# An antibody Fv against a JAB domain-containing protein

The surface covered by this antibody Fv combines a helix, a short stretch of strand, several loops and the C-terminal tail of a JAB domain-containing protein from Gammaproteobacteria. Acidic side chains lie among aromatic and aliphatic ones.

Target: MQFFIDLTEKQHDVIWRHLLPEGATQESAAFIFAEFHEDNKTLLLKAQDYFLVEQDGFIAQYDDYIELSDESRISIIKQAHQTNTALIELHSHPFDSPWSAAFSIADMNGFEETVPHMWWRLPGRPYAAIVVSPRGFDSLVWQKDPNSPECLSALRVDKKVLKPTGMTLGGKHVISK

Starting Fv: VH: DVQLQESGPGLVKPSQSLSLTCSVTGYSGTTVKSVNWIRQFPGNKLEWMGYIVPLGMIFYNPSLKNRVSITRDTSKNQFFLKLNSVTAEDTARYYCTRIRRRYMYWGQGTLVTVSA VL: DIVMTQSQKFMSTSVGDRVSITCKASQNIGKYLAWYQQKPGQSPKLLIYSASNRKTGVPDRFTGSGSGTDFTLTINNMKSEDLADYFCQQILIVALTFGAGTKLELK

This is the structural model for those sequences.
């Protein structure tokens, strides 16, 4: 099955500028609220709206870790519920390295807690995550169950097709399920 | 607080398999679903062996060339490590560890000696 | 793999000294670096996370600095209880890797 996330060029520009501003040294976050459409071969997440997390929306913001306030988390879940959309979480790795465009072990550990919770709060909806860096991005999609992420096929920005690195799941590690 | 306790045989003969258990004890309110296995050789070198996630994927160190397997029994709050075809070079202290947010938490470790 | 190098295996020091232990990553890891203290018979204890943040309860004489590939753990006003092995660790990728350690010894 192929997985796509669709953004307009304006949405992409605004979100990426927030995640990777010039001279950034700390991780930033955003959310996309997406319509979701599924057939036998594809899952499409088409962005309707987005939320840029400002500094006061975190209880923790570090160079390698961020955590949202309860108020921000509740607000984001409420909006997804009210608009019948799927959530796409985004955060940044603001450093220039081959591995910066991949989810860290801390990110993967965080998903083990976060994704089952989102599955419970927003039942029947896919969930996705994007990590953005100066070297590109990677993305995971949870469509079947909260423990089995799959790679995004492409991010489509109007007419442009952007490919994730695939480094999170396609690295040199031996993966067994 | 949750505690991680490793257990297993202290001595294993070469060419056999090494089997370890990581038991989760103490009060939590939540189930621990993921651990890393890490070993420390004589001379203090540390080596990551693998990582099991909740209800999902297992990541292995490719240098262990499929000699390693990690499993769990969630009904018993236990995680298991099996290392096949051991040699004296597998003599180490074996730890199970847990990542929570930004920290890695370590069990006390269990010493395994591989000797004839 | 990301190789973590601690070039000094041993450092001779005295109580009251300022000690600096270095760690070099083979690739840019941002600030995805942790420092551990380990005493004989004990498991490693976390001192510094995110390259520069002290874990709660760690004395302020321990400071971490650096980003990218070059990192330093500094102990100001060294105390006898600080005699231990010190390890760096990258936490960027799932395949965790560690420095070989630096042992502090009395002069």
């Amino acid at each position: 099955m192929q997985f796509f996330i669709d953004l307009t060029e304006k949405q992409h520009d605004v979100i990426w500028r927030h995640l990777l501003p010039e001279g950034a040294t700390q991780e930033s976050a955003a959310f996309i609220f997406a319509e979701f459409h599924e057939d036998n071969k594809t899952l499409l997440l088409k962005a309707q709206d987005y939320f840029l997390v400002e500094q006061d929306g975190f209880i923790a913001q570090y160079d390698d870790y961020i955590e949202l306030s309860d108020e921000s988390r509740i607000s984001i879940i409420k909006q997804a519920h009210q608009t019948n959309t799927a959530l796409i979480e985004l955060h940044s790795h603001p450093f220039d390295s081959p591995w910066s465009a991949a989810f860290s072990i801390a990110d993967m550990n965080g998903f083990e807690e976060t994704v089952p919770h989102m599955w419970w709060r927003l039942p029947g909806r896919p969930y996705a995550a994007i990590v953005v860096s100066p070297r590109g991005f990677d993305s995971l999609v949870w469509q079947k169950d909260p423990n089995s992420p799959e790679c995004l096929s492409a991010l489509r920005v109007d007419k442009k097709v952007l490919k994730p690195t695939g480094m999170t799941l396609g690295g040199k590690h031996v993966i067994s399920k | 607080d949750v505690q991680l306790q490793e257990s297993g045989p202290g001595l294993v003969k070469p060419s056999q398999s090494l089997s370890l258990t990581c038991s989760v004890t103490g009060y939590s309110g939540t189930t621990v679903k993921s651990v890393n296995w890490i070993r420390q050789f004589p001379g203090n070198k540390l080596e990551w062996m693998g990582y099991i996630v909740p209800l999902g994927m297992i990541f292995y160190n490719p240098s262990l060339k499929n000699r390693v397997s990690i499993t769990r029994d969630t009904s018993k709050n236990q995680f298991f490590l099996k290392l096949n075809s051991v040699t004296a070079e597998d003599t180490a202290r074996y730890y199970c560890t847990r990542i929570r947010r930004r920290y890695m938490y370590w069990g006390q470790g269990t010493l395994v000696t591989v000797s004839a | 793999d990301i190789v973590m190098t601690q070039s000094q295996k041993f450092m001779s020091t005295s109580v009251g000294d300022r000690v600096s232990i270095t760690c070099k990553a083979s690739q840019n890891i941002g600030k995805y670096l942790a420092w551990y203290q380990q005493k004989p018979g004990q498991s490693p204890k976390l001192l510094i996370y995110s390259a520069s943040n002290r874990k709660t309860g760690v004395p302020d004489r321990f400071t971490g600095s650096g980003s990218g590939t070059d990192f330093t753990l500094t102990i100001n006003n060294m105390k006898s209880e600080d005699l231990a092995d010190y390890f760096c660790q990258q936490i960027l990728i799932v395949a965790l890797t560690f420095g070989a350690g630096t042992k502090l010894e009395l002069k």

The target's helix presents I105, M108, N109 and E112. Nearby are its tyrosine-bearing acidic segment from Y62 to E67, its loops around W99 and N147, and its tail around V174. Numbering is sequential along each chain.

All structures and binding effects here are computed, not measured. Each design is compared with the parent sequence, the best one so far.

## The helix and the acidic segment

Design 1 combines heavy-chain S34I with light-chain S50M and I91E, and predicted affinity falls sharply. In the parent sequence, heavy-chain S34 hydrogen-bonds to target E112 and light-chain S50 to target D64. Their replacements cannot do so, and the new glutamate may bring like charge near target D64. No reliable pose emerges to separate these possibilities.

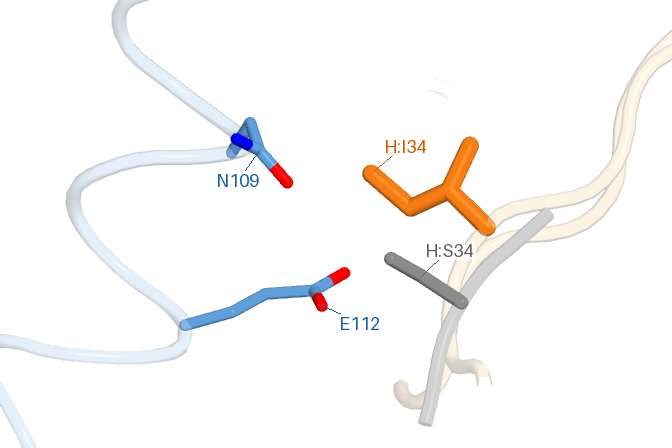
Heavy-chain S34I, with the old side chain gray, the new one orange, and target N109 and E112 blue. Here and below, any dashes link polar atoms that lie close in one sampled model; the text counts only contacts that most of the models share.

Design 2, heavy-chain G56N with light-chain K31I, is predicted to be harmless but no improvement, and is not kept. The asparagine, like the glycine, only grazes the target's tail. The isoleucine gives up a salt bridge to target D63 but rests against D63 and D64, suggesting that this charge pair is dispensable.

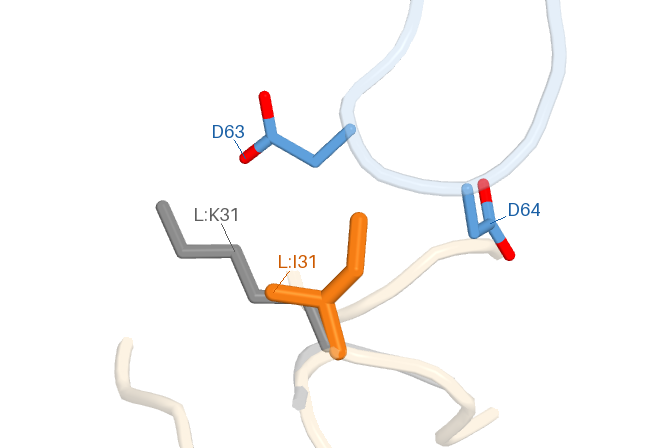
Light-chain K31I beside target D63 and D64.

Design 3 joins heavy-chain R102S to light-chain I93L and A95P, for a large predicted loss. The arginine lies against target Y62 and Y65 and hydrogen-bonds to Y62, while the original light-chain residues touch target W99 and H173. Serine probably cannot span the tyrosines, and proline may distort CDR-L3, but the new complex is too uncertain to assign blame.

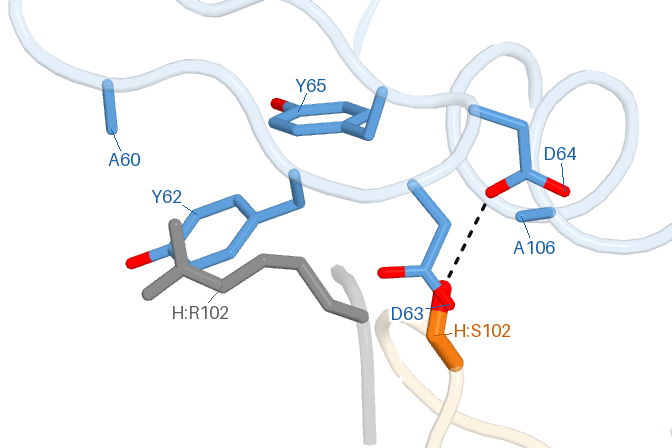
Heavy-chain R102S with target Y62, Y65 and their neighbours.

## The light-chain loops

In design 4, light-chain N28Y alone is expected to reduce affinity greatly. The asparagine hydrogen-bonds to the backbone of target D96, and its own backbone bonds to target S97. With tyrosine, the Fv cannot be placed reliably. A bulky ring seems ill suited to such a close polar fit.

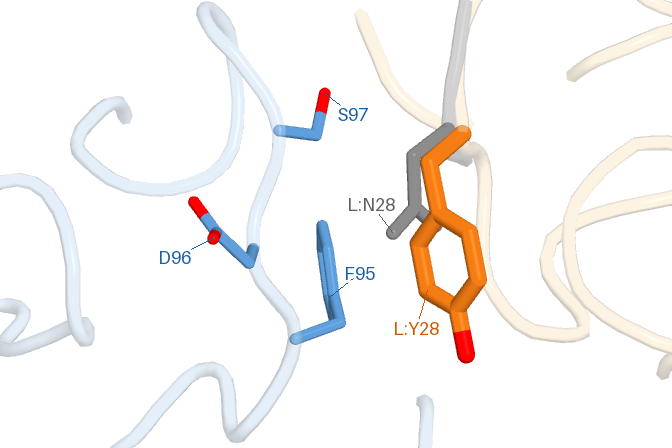
Light-chain N28Y beside target F95, D96 and S97.

Design 5 makes light-chain Y32H, and the predicted effect is strongly negative. The tyrosine sits among target D64, F95 and S104 and hydrogen-bonds to target E27 and H93. Histidine yields no dependable pose, and is probably too short to fill this space while reaching those polar partners.

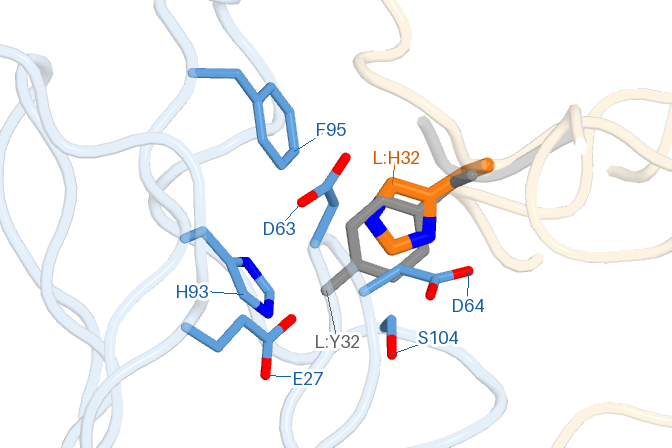
Light-chain Y32H among target E27, D64, H93, F95 and S104.

Light-chain L96F, in design 6, is predicted to be very harmful. The leucine meets I105 on the target's helix, and phenylalanine leaves the binding mode unresolved. Both are hydrophobic, so the likely difficulty is the size and rigid shape of the ring.

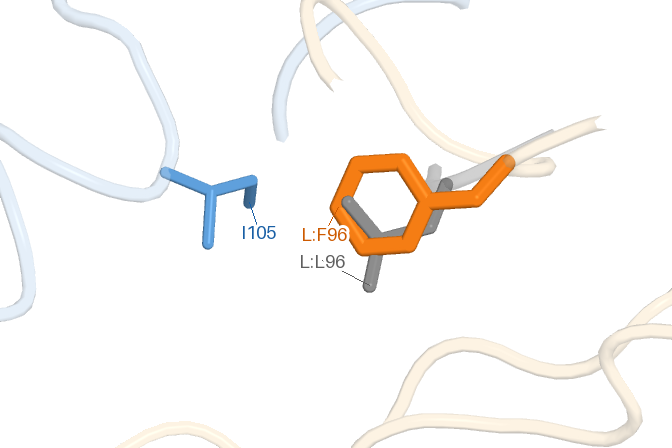
Light-chain L96F beside target I105.

## The N147 loop and the aromatic patch

Design 7 introduces heavy-chain P54S, and predicted affinity rises. The proline touches target E112, whereas the serine lies against target N147. Elsewhere, heavy-chain Y51 loses its hydrogen bond to target N109, and light-chain N53 leaves target Y62. Removing the proline ring may let CDR-H2 settle more comfortably. The edit is carried forward.

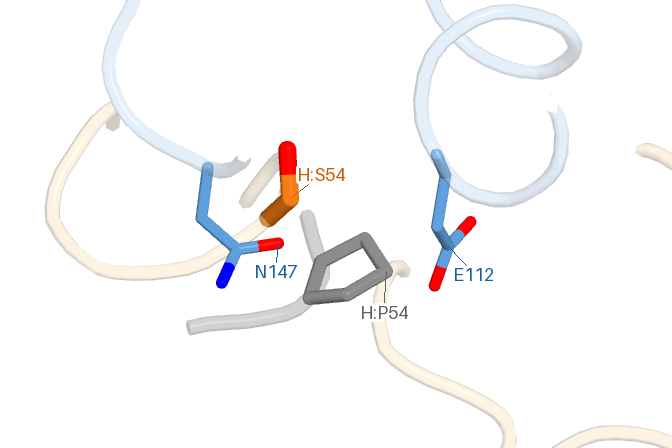
Heavy-chain P54S with target E112 and N147.

Design 8 pairs heavy-chain L55I with light-chain Y32D, at a large predicted loss. The leucine contacts target N147, but no trustworthy structure shows where either replacement goes. Aspartate lacks the tyrosine's reach and would bring negative charge near target E27 and D64. This reading agrees with design 5, although the heavy-chain edit may contribute.

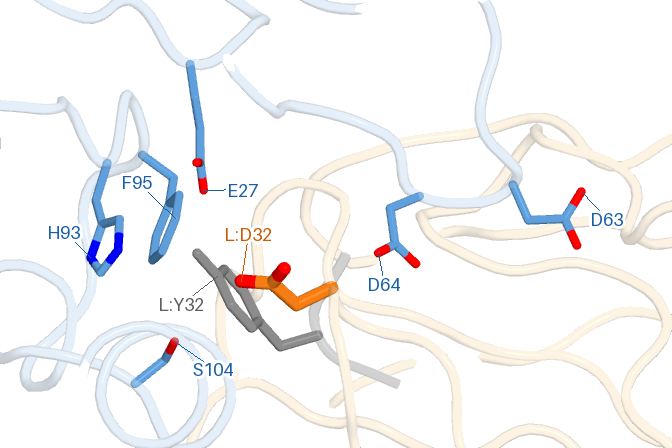
Light-chain Y32D among target E27, D64, H93 and F95.

Design 9, heavy-chain G56D with light-chain I93S, is expected to enhance affinity. Where glycine only brushes the target's tail, aspartate hydrogen-bonds to target S148, despite the like charge of target D145 nearby. The serine preserves the isoleucine's contact with target W99. Neither edit is tested alone, and both enter the parent sequence.

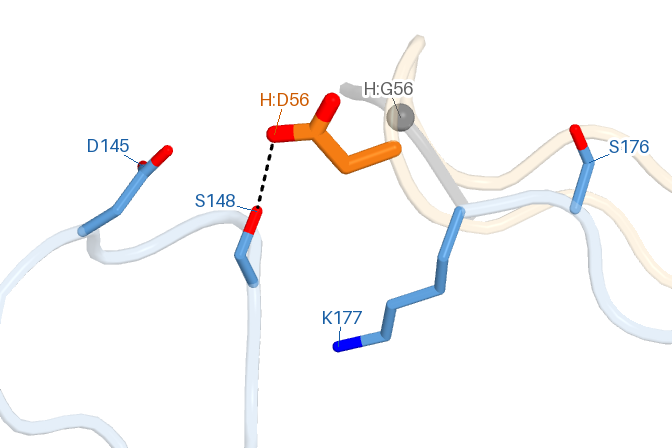
Heavy-chain G56D with target D145, S148, S176 and K177.

With heavy-chain S34R and D56R plus light-chain L92N in design 10, predicted affinity falls steeply. In the parent sequence, the serine hydrogen-bonds to target N109 and E112, the aspartate bonds to target S148, and the leucine nestles against target F95 and W99. The new arrangement is uncertain. Arginine may crowd the helix, and asparagine is probably a poor partner for the aromatic patch.

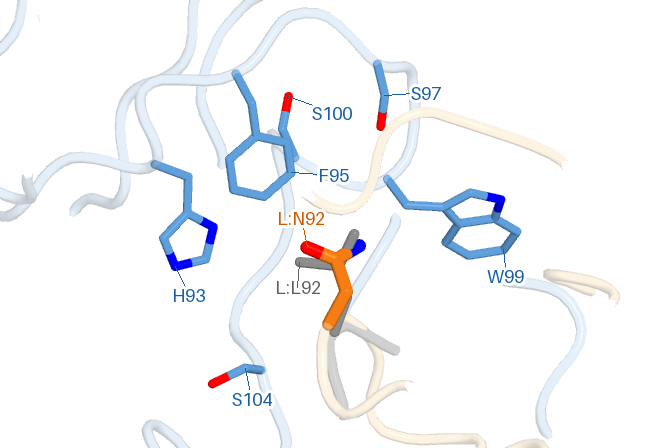
Light-chain L92N near target H93, F95 and W99.

Design 11 carries heavy-chain S54R and light-chain S50L, a pair predicted to be very harmful. The arginine keeps the serine's hydrogen bond to the backbone of target N147. The leucine trades a hydrogen bond to target D64 for contact with target Y65. Although other contacts form, heavy-chain D56 loses target S148 and heavy-chain M57 loses target M108, so the cost may arise on either chain.

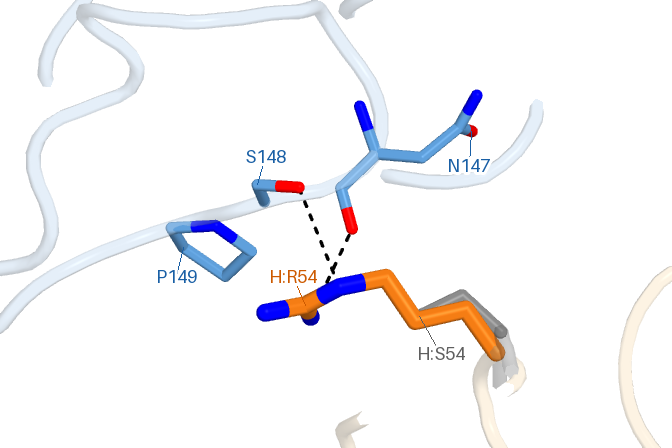
Heavy-chain S54R beside target N147, S148 and P149.

## The tail and the hydrophobic face of the helix

Design 12 makes heavy-chain M57L and I99V, for a predicted gain. The leucine retains target P149 and L169 but gives up M108. The valine keeps both the contact with target I105 and the backbone hydrogen bond to target N109. Meanwhile, the backbone bonds of heavy-chain I58 and Y60 shift from target S176 and V174 to I175 and H173. These contacts do not clearly explain the gain. Both edits are kept.

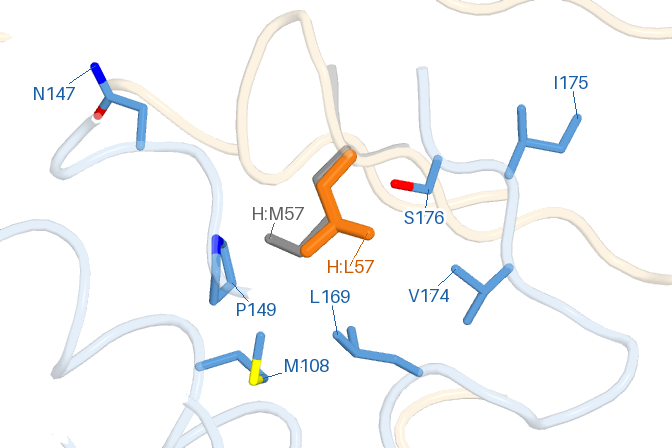
Heavy-chain M57L among target M108, P149, L169 and I175.

Design 13, heavy-chain D56E with light-chain S93V, leaves predicted affinity about level, and the parent sequence stands. Glutamate still bonds to target S148 near D145, and valine still meets target W99, though light-chain Q27 loses its hydrogen bond to target S97. Both edited positions appear to allow some variation.

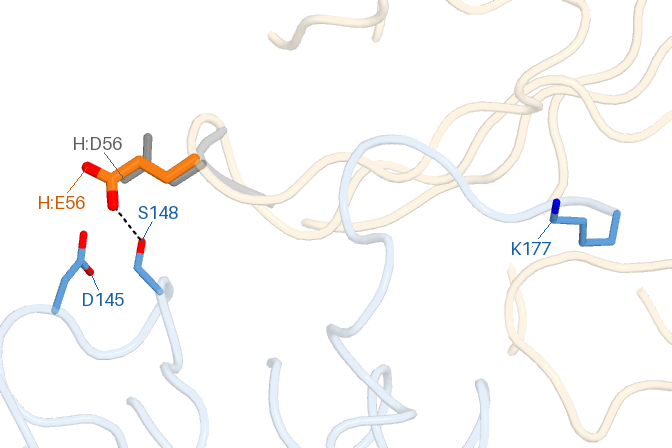
Heavy-chain D56E with target D145, S148 and K177.

Design 14 combines heavy-chain T30W and V99T with light-chain Q27K, and the predicted effect is negative. Tryptophan replaces a glancing contact with target E113 and finds no stable partner. The new threonine keeps the backbone bond to target N109 but loses target I105, plausibly because a hydroxyl suits that hydrophobic neighbour poorly. The lysine drops the hydrogen bond to target S97, and heavy-chain D56 drops its bond to target S148, so several causes are possible.

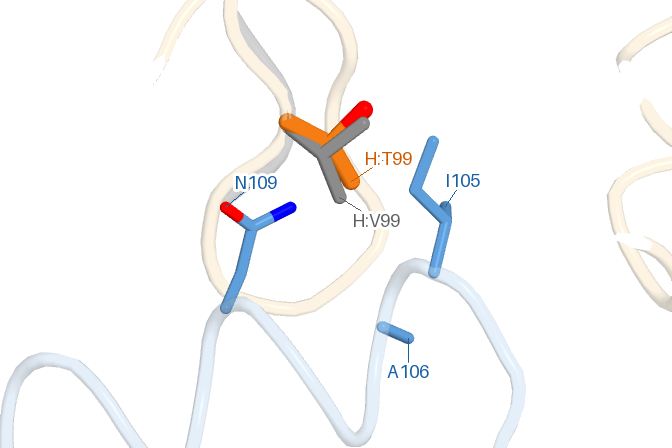
Heavy-chain V99T beside target I105, A106 and N109.

Heavy-chain L57I and V99P, in design 15, are expected to reduce affinity. Isoleucine keeps target P149 but no longer reaches L169. Proline preserves the valine's contacts and also presses against target N109, while heavy-chain R101 gains a hydrogen bond to target Y65. The lost hydrophobic contact or a stiffened CDR-H3 may outweigh these additions.

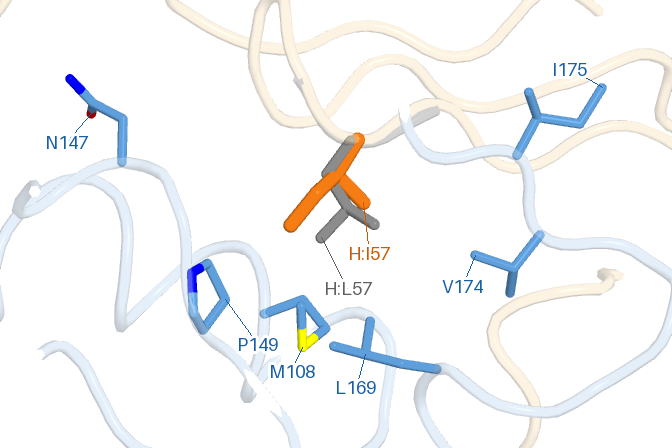
Heavy-chain L57I near target M108, P149 and L169.

In design 16, heavy-chain F59Y is predicted to be about neutral and is not retained. The ring stays against target V174 and adds H173, while the hydroxyl bonds to the backbone of target T168. That bond may only repay the cost of taking the hydroxyl out of water.

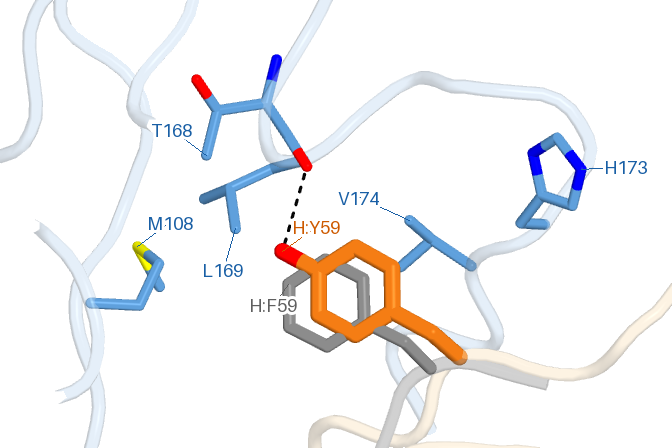
Heavy-chain F59Y with target T168, H173 and V174.

Design 17 brings together heavy-chain R101K and light-chain I91M and V94L, and the predicted effect is positive. Lysine preserves the salt bridge to target E67 and the contact with Y65. Methionine touches target I105 more lightly than isoleucine does, whereas leucine extends the valine's contact with target I105 to S104 and M108. Heavy-chain I58 loses its backbone bond to target I175, and light-chain Q27 its bond to target S97. Fuller coverage of the helix is a plausible cause, but no edit is isolated, and all three are kept.

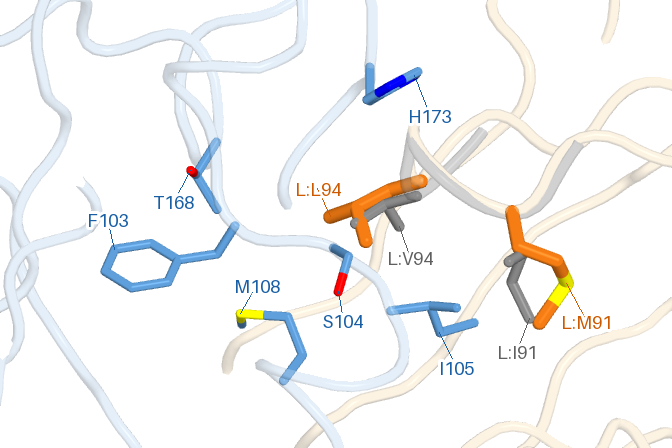
Light-chain V94L and I91M with target S104, I105, M108 and their neighbours.

## The whole interface

Design 17 is the best overall, with a large predicted gain over the start. It carries heavy-chain P54S, G56D, M57L, I99V and R101K, and light-chain I91M, I93S and V94L.

Final Fv: VH: DVQLQESGPGLVKPSQSLSLTCSVTGYSGTTVKSVNWIRQFPGNKLEWMGYIVSLDLIFYNPSLKNRVSITRDTSKNQFFLKLNSVTAEDTARYYCTRVRKRYMYWGQGTLVTVSA VL: DIVMTQSQKFMSTSVGDRVSITCKASQNIGKYLAWYQQKPGQSPKLLIYSASNRKTGVPDRFTGSGSGTDFTLTINNMKSEDLADYFCQQMLSLALTFGAGTKLELK

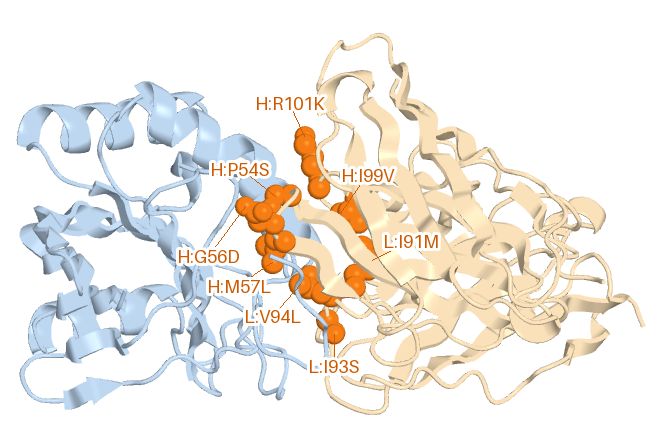
The final complex, with the target pale blue, the binder pale orange and side chains that differ from the start as orange spheres.

The predictions favor aliphatic side chains around target I105 and M108: valine at heavy-chain 99 and leucine at light-chain 94 and 96. They also favor leucine at heavy-chain 57, reaching target P149 and L169, and at light-chain 92, against target F95 and W99.

Among polar contacts, single edits most clearly support light-chain Y32, reaching target E27 and H93, light-chain N28, fitting the target's backbone at D96, and serine over proline at heavy-chain 54. Combined edits suggest, less firmly, keeping small hydrogen-bond donors at heavy-chain 34 and light-chain 50, and arginine at heavy-chain 102 against the target's tyrosines. The favored designs also keep a positive charge at heavy-chain 101, facing target E67, and backbone pairing between heavy-chain 58 and 60 and the target's tail.

Heavy-chain 56 and 59 and light-chain 31 and 93 appear more tolerant. The changes to avoid, by these predictions, are bulky rings at light-chain 28 or 96, a shorter side chain at light-chain 32 and, more tentatively, polar groups against target I105.